The target is a HEPN AbiU2-like domain-containing protein from Pseudomonadota.

Target sequence: MSALSNYNRQIHLMRQIHEASYYISKAEELGHPHLWNSYFAILDFLGYFKSALNSYAKCFVEVGKGRSKLEASSIFKSEPAYLEQHKKIMDLRHTYVAHNDENEFESVTVHEEDAPGELMLHLQYKISFPFDRLYELRKLIRIVELHIVDRQKGHLAAIGREVGKPVRVLEGNEL

Starting minibinder sequence: MDDEDEYELELIIRVTGKDGDKAEKKQIFPPNGDWSDALRELLAKVPEIAFIEFTITLRPKKKR

All structures and changes in binding described here are computed predictions, not laboratory measurements.

The first trial puts K18W and W35D into the starting design, giving what is likely a far poorer binder. Originally, the binder's loop residue K18 forms a salt bridge with target D132, while W35, in its first helix, lies against target N37, S38, Y39 and I42. The variant cannot be placed reliably on the target, and either loss could be responsible. The starting design remains the parent, the best design so far, on which each trial builds.

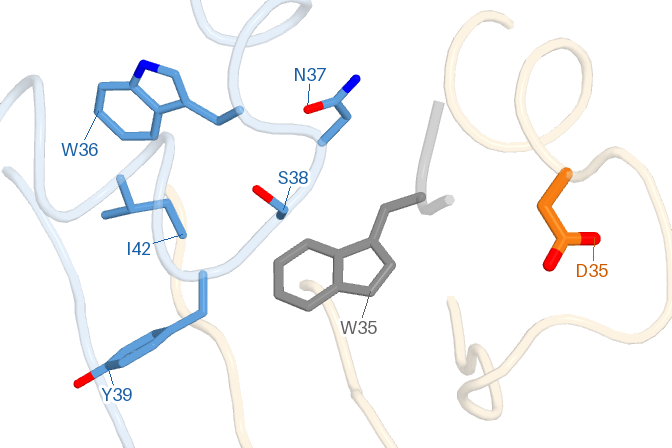
W35D laid onto the parent's pose, with the old side chain gray, the new one orange, and target W36, N37, S38, Y39 and I42 blue. Here and below, any dashes link polar atoms that lie close in one sampled model; the text goes by what most predictions agree on, which may be fewer bonds.

The A50S and F54I variant should bind more tightly than the parent. Both positions lie in the binder's third strand and keep their backbone hydrogen bonds, to target F131 and I127 respectively. Isoleucine gives up the ring's packing with target W36, I42 and I127, but binder L39 and I52 now reach target P33, and binder L58 meets target Y125. The smaller residue may let its neighbors settle closer, though neither change is tested alone. Both are carried forward.

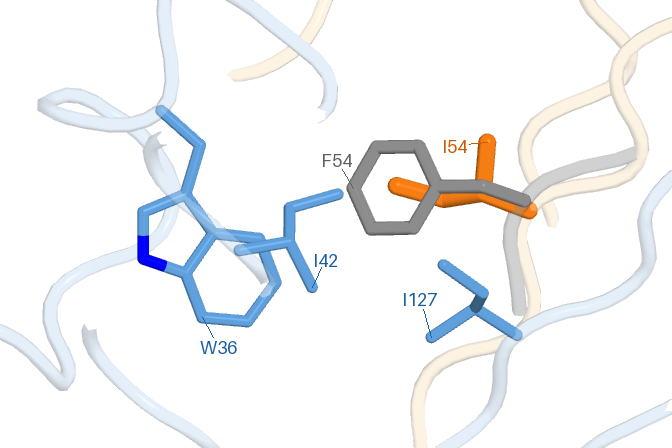
F54I beside target W36, I42 and I127.

With W35L, L43F and S50H, the binder is predicted to hold the target far more loosely. Binder F43 keeps leucine's contacts with target P33 and H34, and H50 adds a hydrogen bond to target D132. Leucine at 35, however, touches only target S38 and loses the backbone bond to N37, which makes the missing indole the likeliest cause.

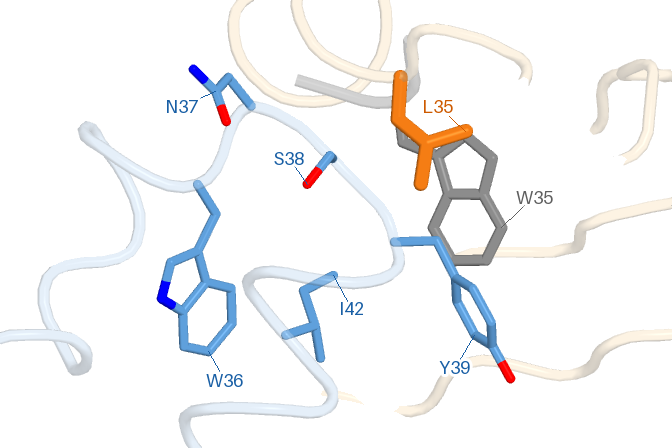
W35L with target W36, N37, S38, Y39 and I42.

Incorporating R40Q, L43P and I54R is expected to reduce affinity sharply. No dependable arrangement of the complex emerges. Binder R40 only grazes target H34 in the parent, so suspicion falls on the other changes: proline can disrupt the binder's helix, and arginine brings a charge toward a hydrophobic patch of the target.

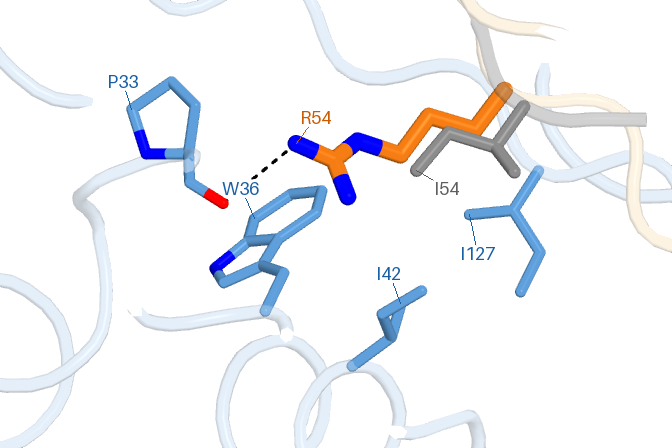
I54R near target P33, W36, I42 and I127.

Relative to the parent, F51M with I54K greatly weakens the predicted association. Again the binder's placement is uncertain. The parent's F51 spreads across target F105, S128, F129 and P130, so removing that ring may be costly, as may burying a lysine further along the strand.

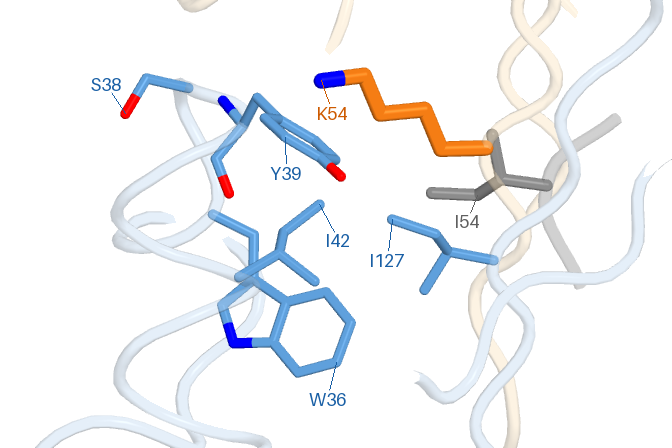
I54K near target W36, S38, Y39, I42 and I127.

Against the target, the I49V and L58N variant is predicted to perform far worse than the parent. In the binder's loop, V49 still touches target F131 and adds P33. In the strand, N58 keeps the backbone bond to target L123 but leaves Y125, suggesting that a polar amide is a poor partner for that ring. Binder F51 also loses target F105.

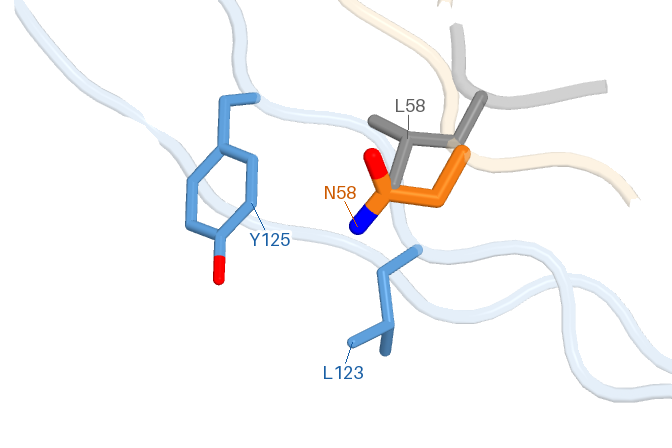
L58N beside target L123 and Y125.

I56L and P60Y, both in the third strand, likely make a far poorer binder. Leucine keeps contact with target Y39 and the backbone bond to Y125, but no longer rests against Y125. Tyrosine trades proline's contact with target M120 for a glancing one with H122. Lost packing may explain the result, along with leucine's weaker preference for strands.

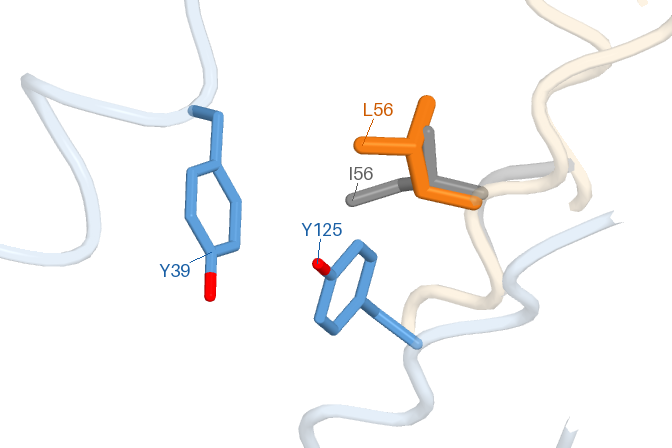
I56L with target Y39 and Y125.

The E53W and I56M variant should bind less tightly than the parent. Binder W53 keeps target S128 but loses K126. Methionine adds target I127 to the contacts with Y39 and Y125, while binder L58 loses Y125. With gains and losses so mixed, the contacts give no clear explanation.

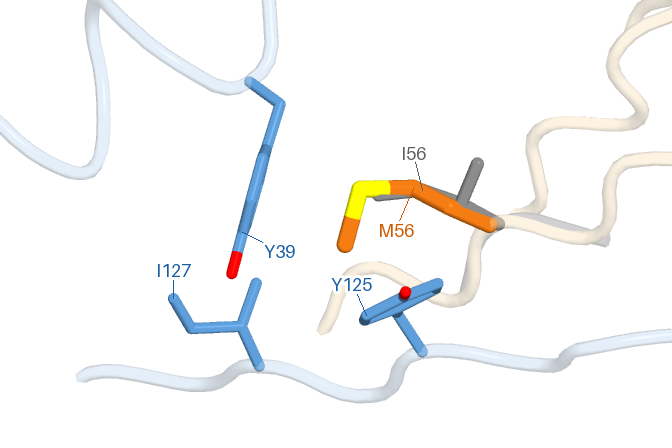
I56M among target Y39, Y125 and I127.

With S36L and L39D in its helix, the binder is expected to bind far more loosely. Binder L36 only brushes target N37, which serine contacted. Aspartate gains a hydrogen bond to the backbone of target H34 but abandons leucine's contact with W36. The bond probably cannot repay the cost of stripping water from a carboxylate here.

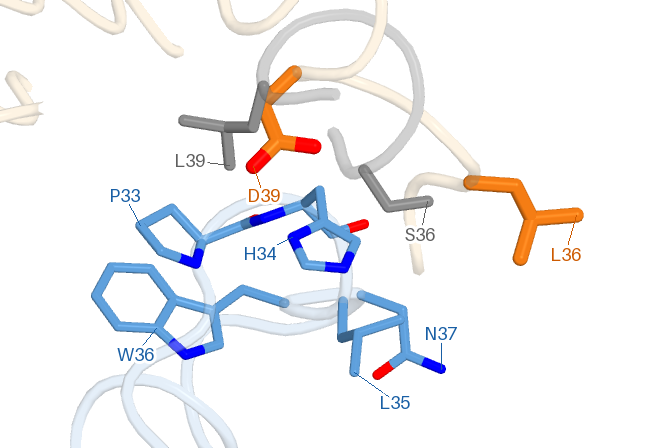
L39D and S36L beside target P33, H34, L35, W36 and N37.

Incorporating L43E and L58I is predicted to boost affinity. In the helix, glutamate preserves leucine's contacts with target P33 and H34 and adds hydrogen bonds to both the backbone and the side chain of H34. Binder I58 keeps the existing contacts with target L123 and Y125. The new bonds are a plausible source of the gain, although a β-branched residue may also steady the strand. This variant becomes the parent.

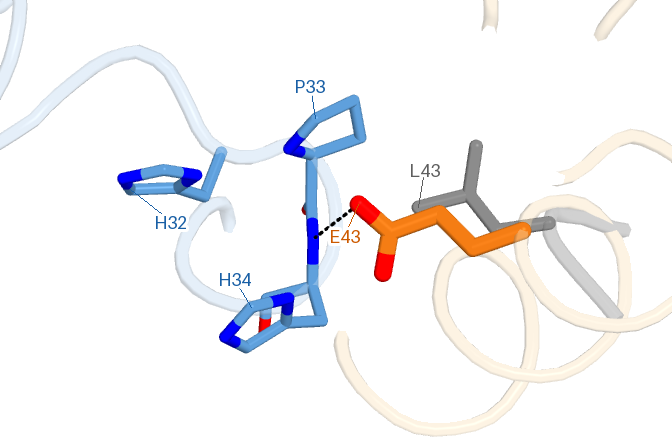
L43E with target H32, P33 and H34.

Relative to this new parent, S50T with I54E greatly weakens the modelled association. Both backbone bonds survive, but E54 touches target I42 instead of W36, placing a charge in nonpolar surroundings, probably at a cost. Binder I49 and F51 also lose target F131 and F105, respectively, and E43 loses its bond to the side chain of target H34.

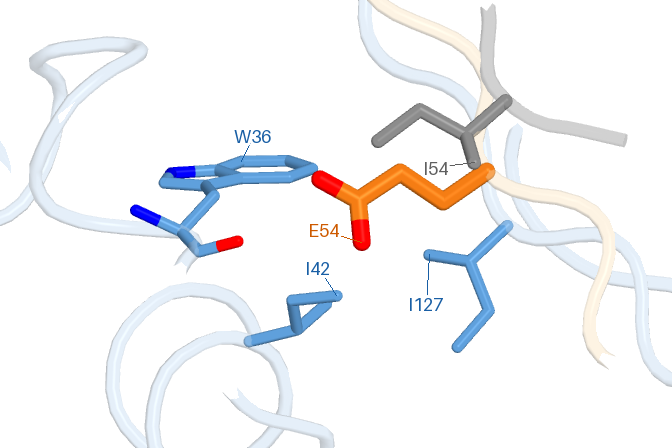
I54E among target W36, I42 and I127.

The R40K and F51D variant is predicted to perform far worse than the parent. Lysine fails to keep arginine's contact with target H34. Aspartate retains only target P130 from the surface that phenylalanine covered, consistent with that site needing a broad, nonpolar side chain.

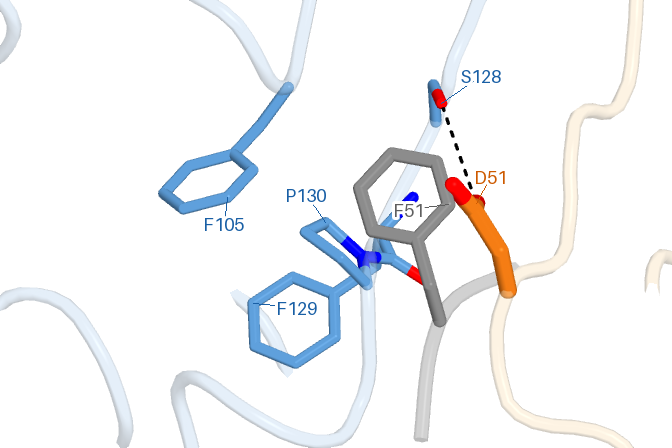
F51D beside target F105, S128, F129 and P130.

I54L and I58V give a binder that is likely on par with the parent. Leucine contacts target I42 and I127 in place of W36, valine loses target Y125, and both backbone bonds persist. These positions seem to tolerate aliphatic exchanges, unless a gain and a loss cancel. The parent is retained.

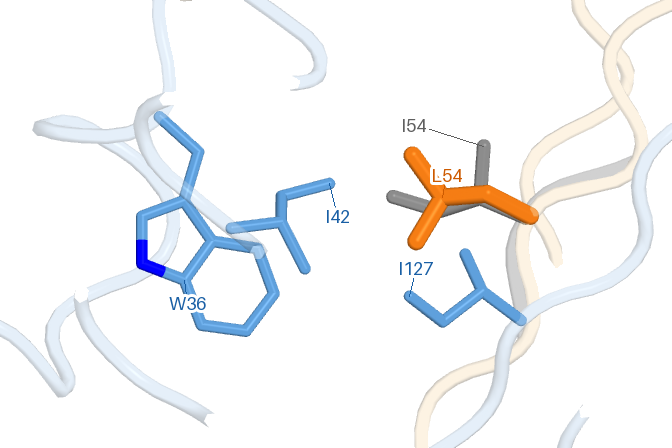
I54L with target W36, I42 and I127.

The D34H and S50T variant should bind far less tightly. In the binder's loop, histidine meets target S38, where aspartate only skimmed N37, and T50 keeps its backbone bond to target F131. As in the earlier trial with S50T, binder I49 and F51 lose target F131 and F105. Threonine may disturb its neighbors, though it is never tested alone.

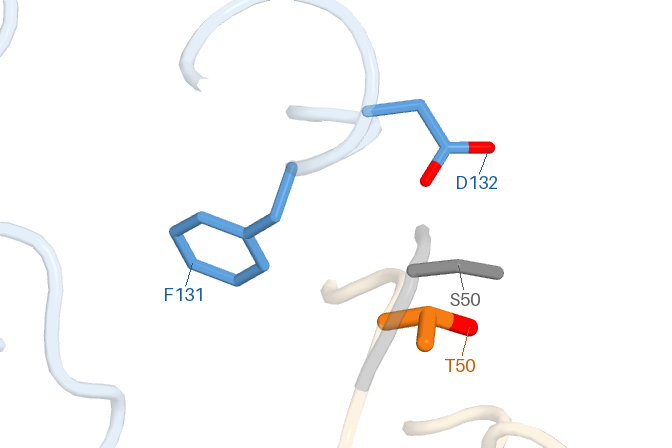
S50T beside target F131 and D132.

With L39K and E43L, the binder is predicted to hold the target far more loosely. Lysine forms hydrogen bonds to target N37 and to the backbone of P33, H34 and W36, but gives up nonpolar contact with P33. Restoring leucine at 43 removes glutamate's bonds to target H34. That loss and the cost of burying a charge may together outweigh the new bonds.

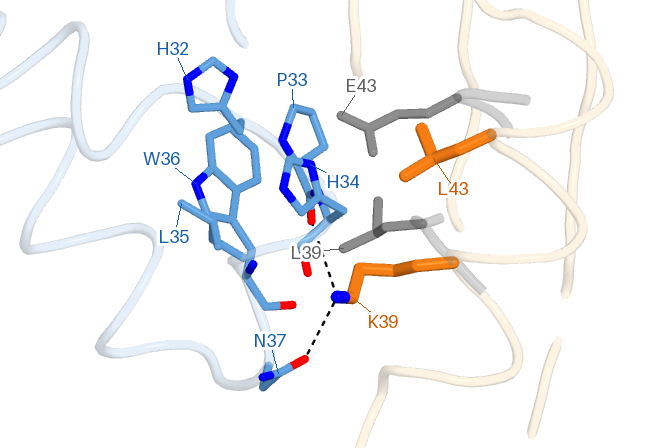
L39K and E43L along target H32, P33, H34, L35, W36 and N37.

Incorporating I56R and I58N is expected to reduce affinity. The strand's backbone bonds hold, but binder R56 loses target Y39 and N58 loses target Y125. Backbone pairing apparently benefits from hydrophobic side chains against these tyrosines.

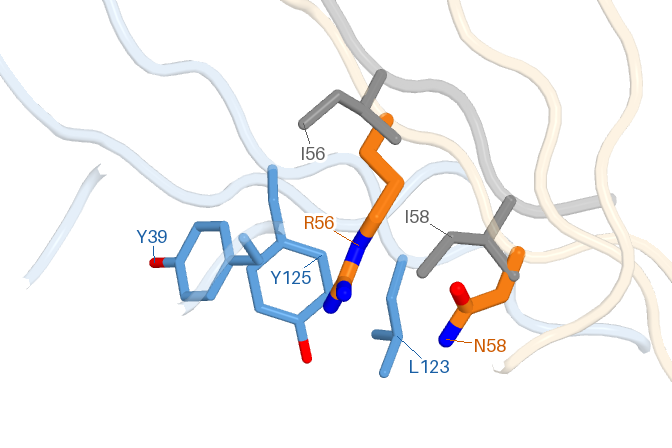
I56R and I58N with target Y39, L123 and Y125.

Relative to the parent, L39F, E53Q and T55W together strengthen the predicted association. Binder F39 presents a larger nonpolar surface to the same target residues, P33 and W36. Binder W55 keeps threonine's contact with target Q124 and extends to K126, while Q53 makes only faint contact with target K126, I127 and S128. Either new ring could improve packing, and the trial does not separate the changes. All three are kept.

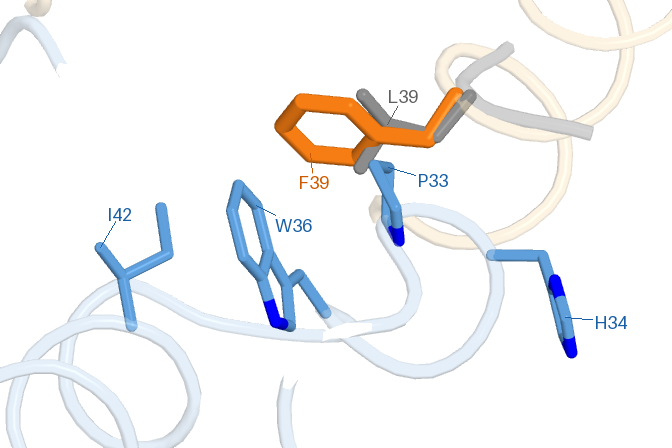
L39F near target P33, H34, W36 and I42.

This variant is the best design overall and is predicted to bind far better than the start. It carries L39F, L43E, A50S, E53Q, F54I, T55W and L58I.

Final sequence: MDDEDEYELELIIRVTGKDGDKAEKKQIFPPNGDWSDAFRELEAKVPEISFIQIWITIRPKKKR

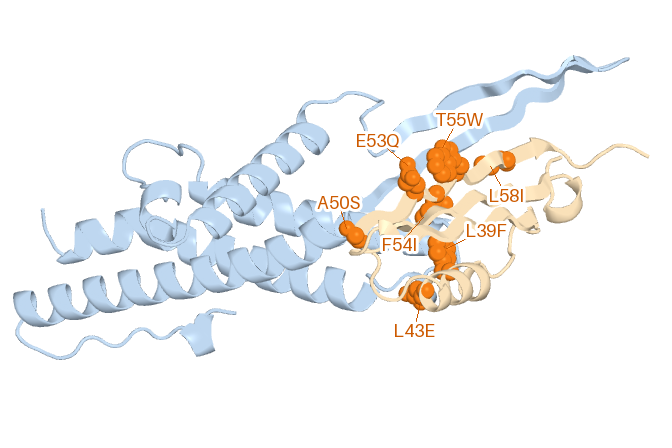
The final complex, with the target pale blue, the binder pale orange, and side chains that differ from the start as orange spheres.

The predictions favor a binder strand whose positions 50, 52, 54, 56 and 58 pair with the backbone of target F131, F129, I127, Y125 and L123. Along it they favor a small serine at 50, phenylalanine at 51, isoleucine at 56, and aliphatic residues at 54 and 58. The unchanged I52 and the added W55 extend the packing. In the binder's helix, they favor tryptophan at 35, a large hydrophobic residue at 39 against target P33 and W36, and glutamate at 43 to bond with target H34.

Because the changes come in groups, the features to avoid are inferred: charge at binder positions 39, 54 or 56, loss of the rings at 35 or 51, proline in the helix, threonine at 50, and asparagine at 58. Added hydrogen bonds appear most useful against this target when they leave the nonpolar packing intact.